Q: The target is small ubiquitin-related modifier 3, with this sequence: MSEEKPKEGVKTENDHINLKVAGQDGSVVQFKIKRHTPLSKLMKAYCERQGLSMRQIRFRFDGQPINETDTPAQLEMEDEDTIDVFQQQTGGVPESSLAGHSF

The starting antibody Fv, with its heavy chain (HC) and light chain (LC) each numbered sequentially, is: VH: QVQLVQSGAEVKKPGASVKVSCKGSGYNIEDYIMHWVRQAPGQRLEWIGEILAKYNALKYNQKFKGRVTLTVDISASTAYMELSSLRSEDTAVYYCAREDLKKNDQIWGQGTLVTVSS VL: DVVMTQSPLSLPVTPGEPASISCRSSQSLLNSNGNTKLNWYLQKPGQSPQLLIYGVSNRVSGVPDRFSGSGSGTDFTLKISRVEAEDVGVYYCMQSTSSPPTFGQGTKVEIK

Folding the sequences together gives this model.
């Protein structure tokens, strides 16, 4: 009879993905995120952790800008994929004091 | 009265693993970066990595590639550093340190001596 | 990795006198944003390290005014205007402009 094993989905290894965010300082920050979580959450977390403003930087995957509502699933990201961070000149106002953690 | 209290000294054989704990009190452990740093006898302080549990954000010193795992048990208010495939040069005092992202303020644990000897 | 070099490695001082510790990096610590992430730590005998100065010259709350940091590029200095008995210990500089963060060898300050 039709017996389809339901997908557990959430909280399984297949539901989460490990992503790397490569910064201009040579750092690589690893995030574990659900495949259907908007990447804006990762981008905000990165900026908070690094003491950066979203207006100071841009995030790209495969050379393409990441939109606020994009998810890992929508962009077809795989485990261990890398997001690249680039400096962005916004508004032409140099920040004289950039926040960042002291370690 | 923020405190970090680390687990006691360990003696290990080469090739084994060690898991050092760092119990925080007086704050919510998931909200602050926890760093791990070590100091071998007669050597410099050496940064191992960091974890910010609220975002599952990890950063490792590539020198330890594949040998270090950082975790946080939020319900136990405890951070862990596990170092595998131990070598004699891993003999050191291991420290945890909490960083406040906004205040540039740090609280350090008391240190845990790990001795790796044949 | 950025190599941090301190001098002197040992600094005996007379109480009430000034002390100066040099820290030099193997490459400029000025990042593209104009930031310099250079810290000073003190490890008193039998204690864990404690942060004194962050971002070259900013004292952590509670650190006495007699401690001051300065410098730019590759050359940095910690000064203690009048050394007190409680200031003994090992001082470390550390950079985090470039990953990974790296420390100097330490400068042992002791009363002579």
């Amino acid at each position: 009879m039709s017996e389809e094993k339901p997908k557990e989905g959430v909280k399984t290894e297949n539901d989460h993905i490990n992503l790397k965010v490569a910064g201009q300082d040579g750092s690589v920050v690893q995030f574990k995120i659900k495949r259907h979580t908007p990447l804006s959450k990762l981008m905000k977390a990165y900026c908070e952790r690094q003491g950066l403003s979203m207006r100071q930087i841009r995030f790209r995957f495969d050379g393409q800008p990441i939109n606020e509502t994009d998810t890992p699933a929508q962009l077809e990201m795989e485990d261990e994929d890398t997001i690249d961070v680039f400096q962005q000149q916004t508004g032409g106002v140099p920040e004289s004091s950039l926040a960042g953690h002291s370690f | 009265q923020v405190q970090l209290v680390q687990s006691g000294a360990e003696v290990k054989k080469p090739g084994a693993s060690v898991k050092v704990s760092c119990k925080g009190s007086g704050y919510n452990i998931e909200d602050y970066i926890m760093h791990w740093v070590r100091q071998a006898p007669g050597q410099r302080l050496e940064w191992i990595g960091e974890i910010l549990a609220k975002y599952n954000a990890l950063k490792y010193n590539q020198k330890f590639k594949g040998r270090v795992t950082l975790t946080v048990d939020i319900s136990a208010s405890t951070a862990y550093m596990e170092l595998s495939s131990l070598r004699s040069e891993d003999t050191a005092v291991y420290y945890c340190a909490r960083e406040d992202l906004k205040k540039n303020d740090q609280i350090w644990g008391q240190g845990t001596l790990v001795t790796v000897s044949s | 990795d950025v190599v941090m070099t301190q001098s002197p490695l040992s600094l005996p001082v007379t109480p009430g006198e000034p002390a100066s510790i040099s820290c030099r990096s193997s490459q400029s610590l000025l990042n593209s944003n104009g930031n310099t992430k250079l810290n000073w730590y003190l490890q008193k005998p039998g204690q864990s390290p404690q942060l004194l100065i962050y971002g070259v010259s900013n004292r952590v709350s509670g650190v006495p005014d007699r401690f001051s940091g300065s410098g730019s590029g590759t050359d940095f200095t910690l000064k203690i205007s009048r050394v007190e008995a409680e200031d003994v210990g090992v001082y470390y500089c550390m950079q985090s402009t470039s990953s990974p963060p790296t420390f100097g060898q330490g400068t042992k300050v002791e009363i002579k």

A: Every structure and binding change here is a computed prediction for that variant, not a measurement.

Q: What does HC L58Y/LC S96Q do?

A: It is predicted to destabilize the complex. In the parent sequence, HC Leu58 pairs its backbone with that of target Gln30, and LC Ser96 hydrogen-bonds to the backbone of target Ser102. The mutant cannot be placed reliably, so the fate of those bonds is unknown.

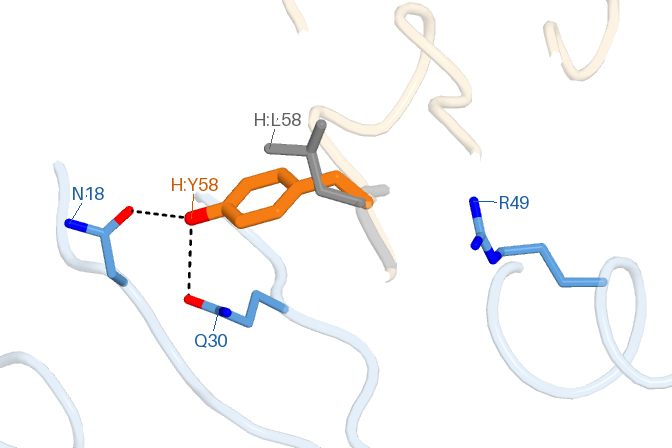
HC L58Y is shown near target Gln30 and Arg49, with the old side chain gray, the new one orange and target residues blue. Only one of the repeated predictions is pictured each time, with dashes for its possible hydrogen bonds; the text follows the consensus of the predictions, so the two can differ.

Q: And LC Y54T/S99I?

A: Destabilization is predicted here too. Framework LC Tyr54 has no steady target contact, whereas LC Ser99 makes a backbone hydrogen bond with target Asp25 and rests against Ser27. Branched isoleucine may fit poorly there, but no dependable structure confirms it.

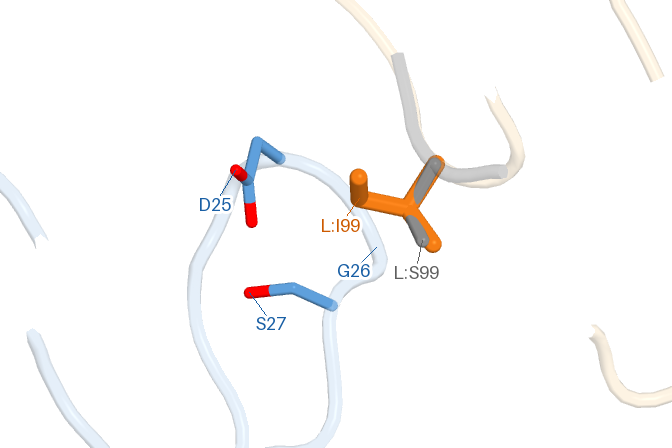
LC S99I is shown with target Asp25, Gly26 and Ser27.

Q: How does HC L58K/LC N33G fare?

A: The mutant is predicted to be less stable in complex. It alters the backbone partner of target Gln30, along with LC Asn33, which only grazes target Leu52 and Gln87. Its binding position is too uncertain to explain the loss.

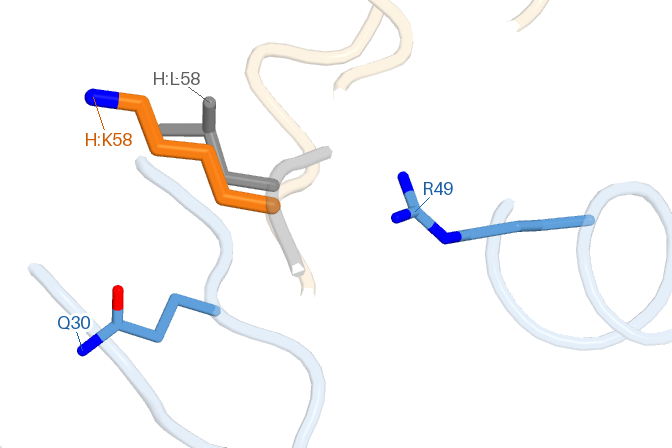
HC L58K is shown with target Gln30 and Arg49.

Q: What about HC L58F/LC N35D?

A: This pair is also predicted to destabilize the complex, leaving no clear arrangement. LC Asn35 has no consistent contact to lose. Tyrosine, lysine and phenylalanine at HC 58 all accompany losses, suggesting that leucine suits the pairing with target Gln30, though none is tested alone.

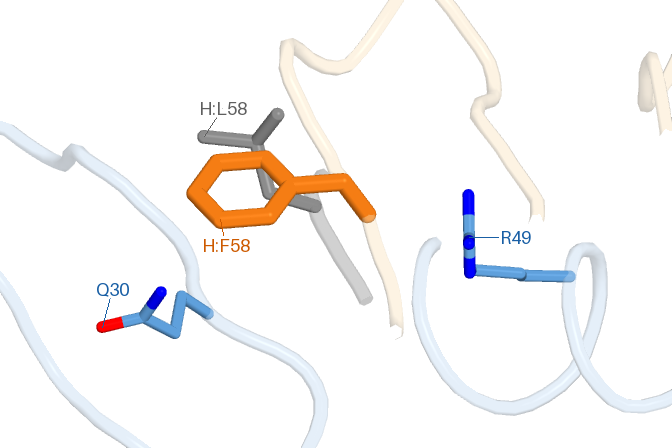
HC L58F is shown with target Gln30 and Arg49.

Q: What happens with HC Y55V/A57G?

A: Predicted stability falls. HC Tyr55 lies against Ala45 and Glu48 of the target helix and hydrogen-bonds to Glu48, while HC Ala57 touches target Phe31. Both substitutions remove packing surface, and valine lacks the hydroxyl. That could explain the loss, although the mutant's geometry is unresolved.

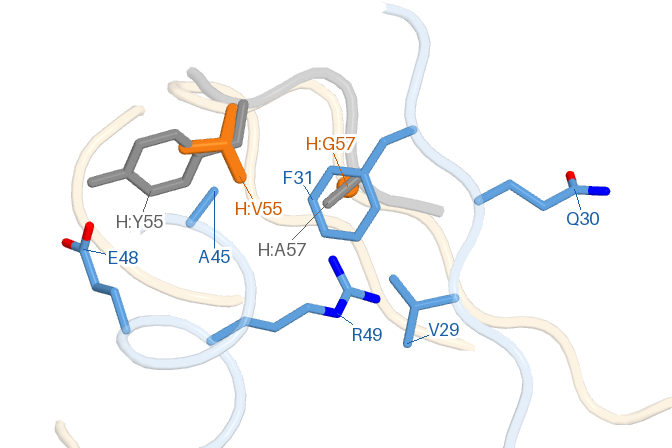
HC Y55V/A57G is shown with target Phe31, Ala45 and Glu48.

Q: And HC N56G/E99S?

A: It is predicted to destabilize the complex. HC Asn56 only brushes target Gln30 through Lys32, but HC Glu99 hydrogen-bonds to His101 and the backbone of Ser102 and Phe103 in the target's tail. With no trustworthy placement for the mutant, the two effects cannot be separated.

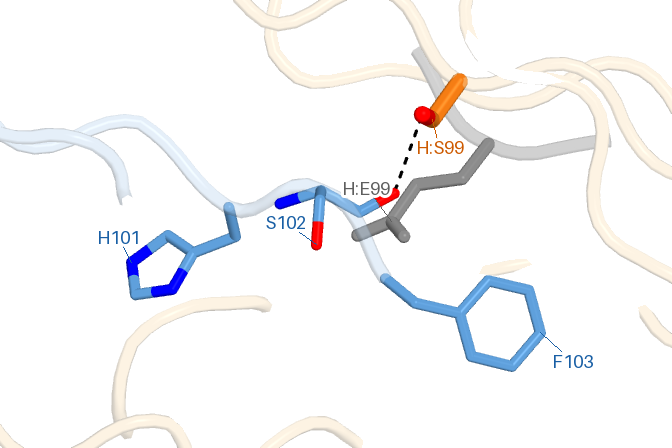
HC E99S is shown with target His101, Ser102 and Phe103.

Q: What is the outcome for HC Y55Q/N104G?

A: A less stable complex is predicted, with no settled orientation. HC Asn104 makes only glancing contact with target His101 and Ser102. Glutamine at HC 55 can still hydrogen-bond but, like valine, lacks a ring, so tyrosine's flat face may matter against the helix.

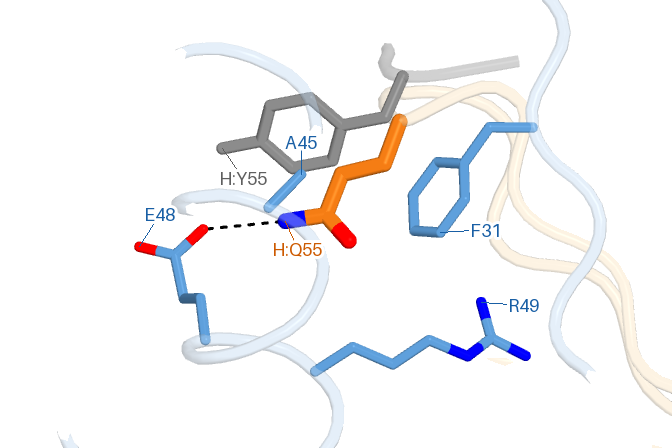
HC Y55Q is shown with target Ala45, Glu48 and Arg49.

Q: How about HC A57T/E99S?

A: These substitutions are predicted to destabilize the complex, so the starting design remains the parent sequence. Threonine adds bulk where HC Ala57 meets target Phe31, and serine shortens the side chain that reaches the tail. Crowding at Phe31 is possible, but the modelled fit is too doubtful to tell.

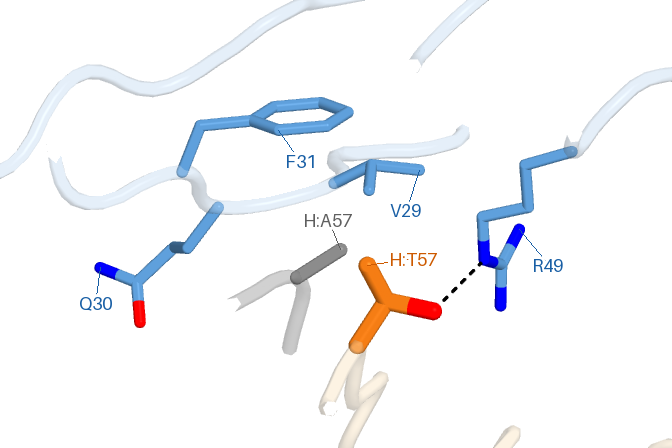
HC A57T is shown with target Val29, Gln30 and Phe31.

Q: What does HC L52W/E99A do?

A: It is predicted to stabilize the complex and becomes the parent sequence. HC Leu52 hardly reaches target Arg49, whereas tryptophan lies against both Glu48 and Arg49. HC Asn56 gains a backbone hydrogen bond with target Lys32, and HC Ala97 and Leu101 gain packing on target Phe103 and Ser102, respectively.

HC Tyr55 stops packing against target Glu48, however, and HC Ala99 gives up glutamate's hydrogen bonds to the tail. The broad indole ring plausibly outweighs those losses, though neither substitution is isolated.

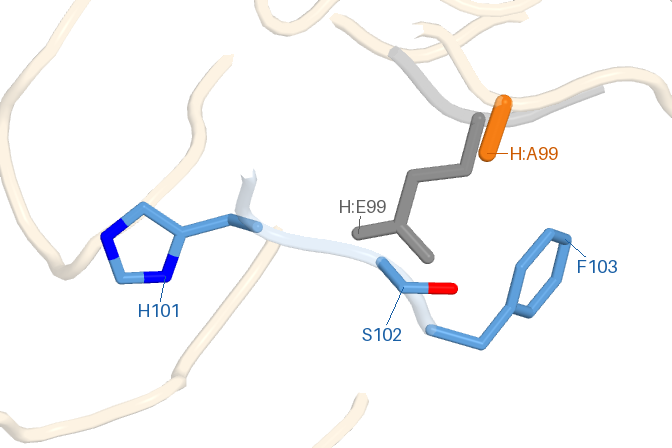
HC E99A is shown with target His101, Ser102 and Phe103.

Q: From that parent sequence, what about HC A99H/L101H?

A: The prediction is destabilization. HC Leu101 contacts target Glu48, Gly100 and Ser102 and shares a backbone hydrogen bond with Gly100; histidine there packs only against target His101. HC His99 merely skims the tail. Hydrogen bonds from HC Asn104 to target His101 and LC Lys37 to target Gln50 also disappear, suggesting a looser hold.

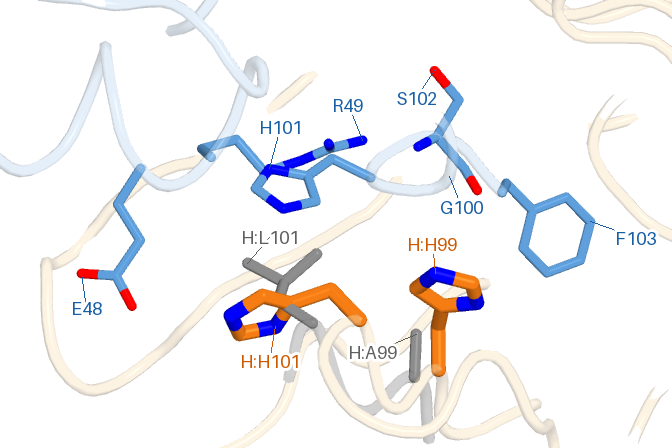
HC A99H/L101H is shown with target Glu48, Gly100, His101 and Ser102.

Q: And HC W52F/N56G?

A: This mutant is predicted to destabilize the complex greatly, and no reliable binding mode emerges. Phenylalanine offers less surface than HC Trp52 for target Glu48 and Arg49. Glycine removes the side chain resting on target Lys32 and may loosen the backbone pairing there. Either could contribute.

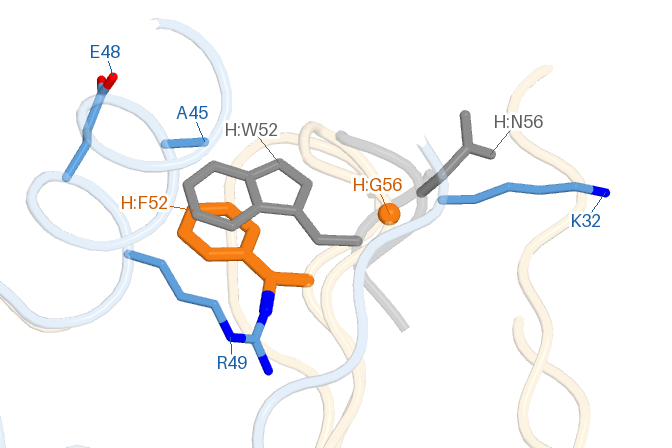
HC W52F/N56G is shown with target Lys32, Glu48 and Arg49.

Q: How does HC L101R/LC S96E compare?

A: It is predicted to destabilize the complex. HC Arg101 makes new hydrogen bonds to target His101 and the backbone of Glu48, Arg49 and Phe103, while LC Glu96 keeps the bond to Phe103 and touches Ser102. But the arginine sits near positively charged target Arg49, leucine's contacts with Gly100 vanish, and HC Val37 and Ala97 lose target Phe103. Repulsion and poorer packing may cost more than the new bonds return.

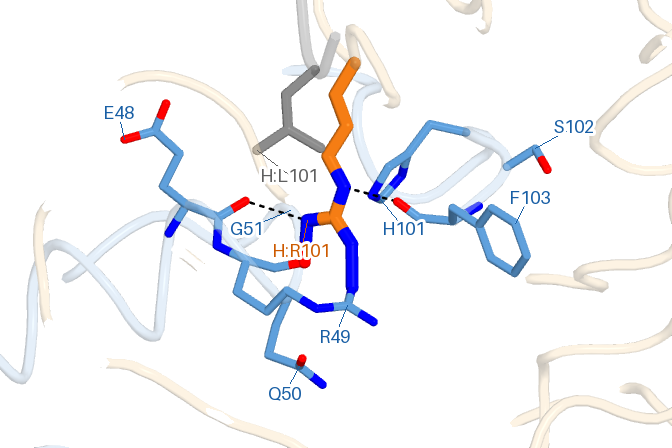
HC L101R is shown with target Glu48, Arg49, His101 and Phe103.

Q: What happens with HC W52Y/LC N33D?

A: Predicted stability drops sharply, and the mutant has no convincing placement. Tyrosine, like phenylalanine, may cover target Glu48 and Arg49 less well than tryptophan. LC Asn33 lightly touches target Leu52, Gln56, Gln87 and Glu95, so aspartate could also bring an unfavorable charge near Glu95.

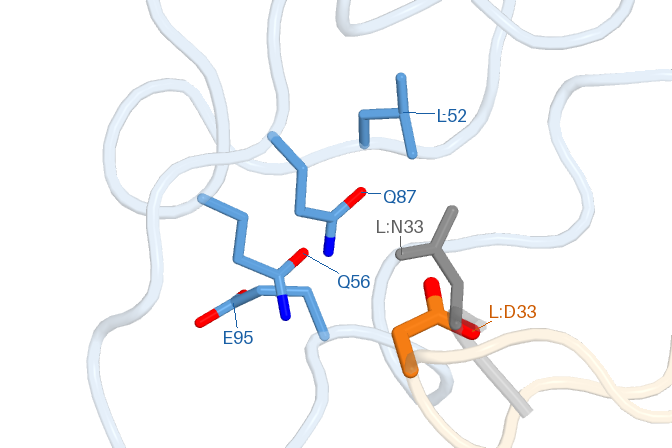
LC N33D is shown with target Leu52, Gln56, Gln87 and Glu95.

Q: And HC E50D/LC S98G?

A: The pair is predicted to stabilize the complex, and both substitutions enter the parent sequence. HC Asp50 keeps the salt bridge to target Arg49 without glutamate's packing against it. LC Gly98, like serine, scarcely meets target Asp25, and HC Ala97 loses contact with target Phe103. These contacts do not explain the gain.

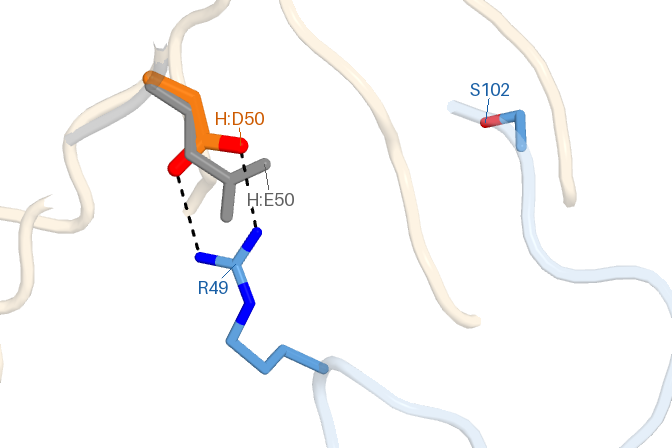
HC E50D is shown with target Arg49 and Ser102.

Q: What about HC D50E/Q106H?

A: Strong destabilization is predicted, with no dependable structure. HC Gln106 lines the pocket around target Phe103, where a rigid imidazole might fit badly. Glutamate at HC 50 bridges to target Arg49 in earlier parent sequences, which casts suspicion on histidine, but the reversion may contribute too.

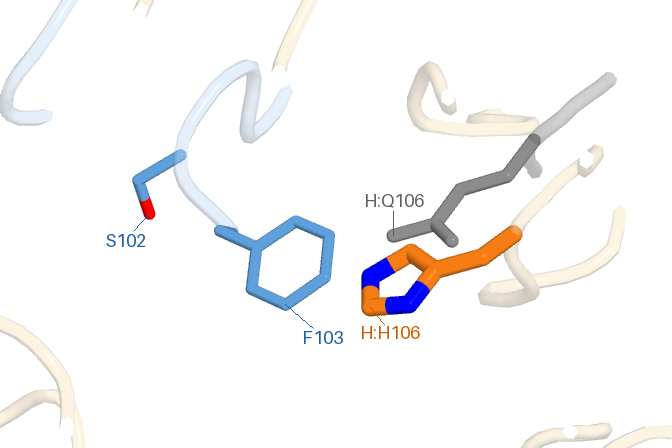
HC Q106H is shown with target Ser102 and Phe103.

Q: How does HC A99E/LC G98L fare?

A: It is predicted to stabilize the complex and is carried forward as the parent sequence. Where alanine only grazes the tail, the restored HC Glu99 hydrogen-bonds to the side chain of target Ser102 and the backbone of Ser102 and Phe103. LC Leu98 packs against target Asp25, which glycine hardly reaches. HC Ala97 regains target Phe103, and LC Ser99 adds contact with target Gly26. Both the hydrogen bonds and the added packing may help.

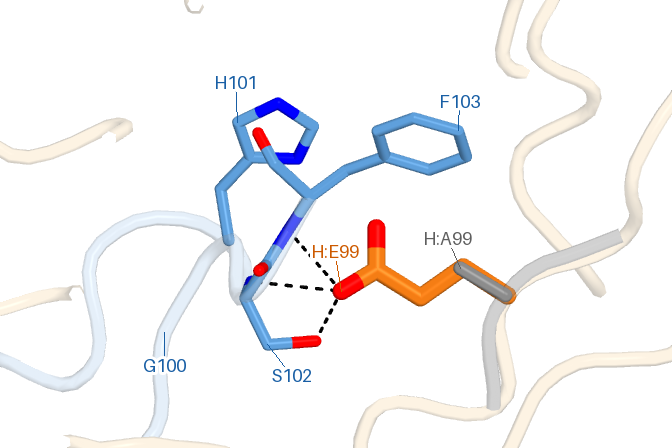
HC A99E is shown with target His101, Ser102 and Phe103.

Q: What does HC A57S/K59N do?

A: The complex is predicted to lose stability. Both new side chains hydrogen-bond to the backbone of target Gln30, and asparagine removes a positive charge near target Arg49. Yet lysine's packing on Arg49 goes too, LC Ser99 loses its bond to target Asp25 and contact with Gly26, and HC Ala97 loses target Phe103. Those losses seem to outweigh the charge relief.

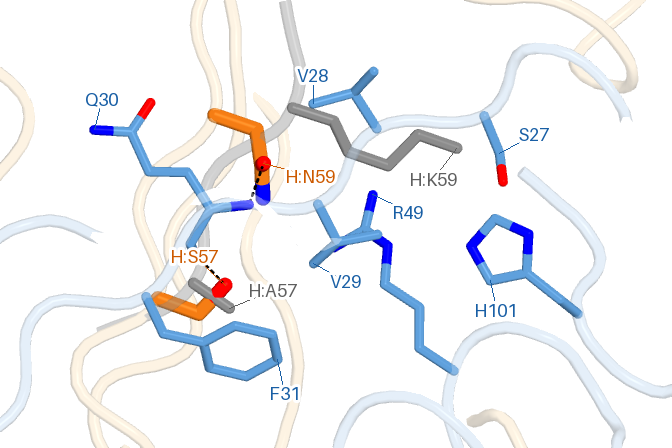
HC A57S/K59N is shown with target Val29, Gln30, Phe31 and Arg49.

Q: And HC E99W/Q106F?

A: This is predicted to destabilize the complex severely. HC Trp99 lies against target Leu98 and His101 but lacks glutamate's bonds to Ser102 and Phe103, while HC Phe106 still contacts target Phe103. HC Ile33, His35 and Trp52 now engage target His101, and HC Leu101 loses target Glu48. The added bulk appears to push the tail into a less favorable position.

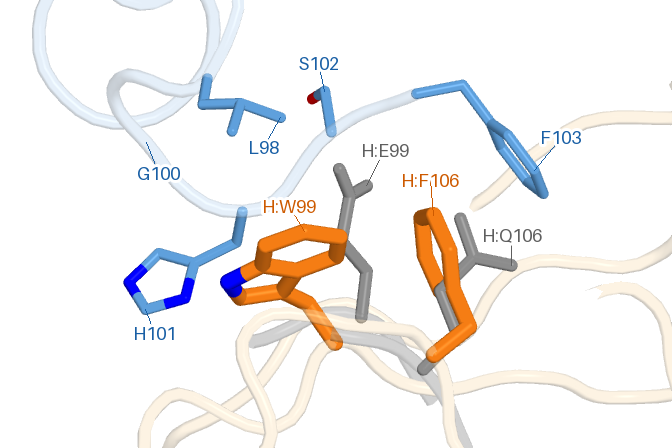
HC E99W/Q106F is shown with target Leu98, His101, Ser102 and Phe103.

Q: Which design is best overall?

A: The one carrying HC E50D/L52W and LC S98L, with HC Glu99 restored. Its complex is confidently modelled and predicted to be far more stable than the starting one. Its sequence is: VH: QVQLVQSGAEVKKPGASVKVSCKGSGYNIEDYIMHWVRQAPGQRLEWIGDIWAKYNALKYNQKFKGRVTLTVDISASTAYMELSSLRSEDTAVYYCAREDLKKNDQIWGQGTLVTVSS VL: DVVMTQSPLSLPVTPGEPASISCRSSQSLLNSNGNTKLNWYLQKPGQSPQLLIYGVSNRVSGVPDRFSGSGSGTDFTLKISRVEAEDVGVYYCMQSTLSPPTFGQGTKVEIK

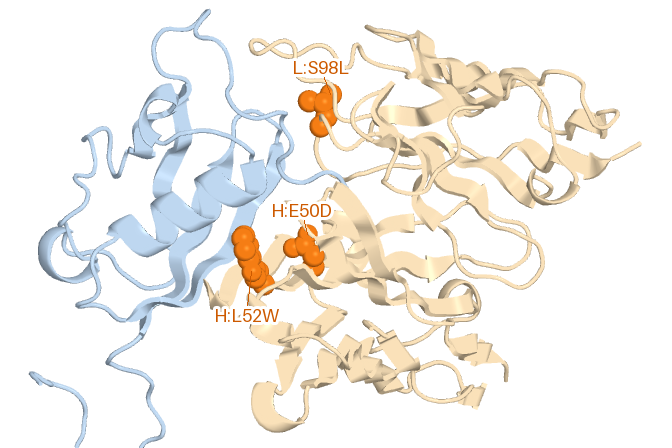
The whole final complex is shown with the target pale blue, the binder pale orange and the side chains from HC E50D/L52W and LC S98L as orange spheres.

Q: What does this target want from a binder?

A: At the target helix, the predictions favor tryptophan at HC 52 against Glu48 and Arg49, an acidic residue at HC 50 for Arg49, and tyrosine at HC 55. Along target Val29 through Lys32, they favor backbone pairing by HC Asn56 and Leu58, with packing from small HC Ala57 and long HC Lys59. LC Leu98 and Ser99 cover target Asp25 through Ser27.

In the tail, target Phe103 is modelled in a largely hydrophobic pocket that includes HC His35, Val37, Trp47, Gln106 and Trp108 and LC Met94. Nearby, the predictions favor hydrogen bonds from HC Glu99 and LC Ser96 and packing from HC Leu101, although alanine at HC 99 is tolerated alongside HC Trp52.

They disfavor smaller rings at HC 52, glycine at HC 56, aromatic side chains at HC 99 and 106, and arginine at HC 101. Because the substitutions come in pairs, each single-position preference remains an inference.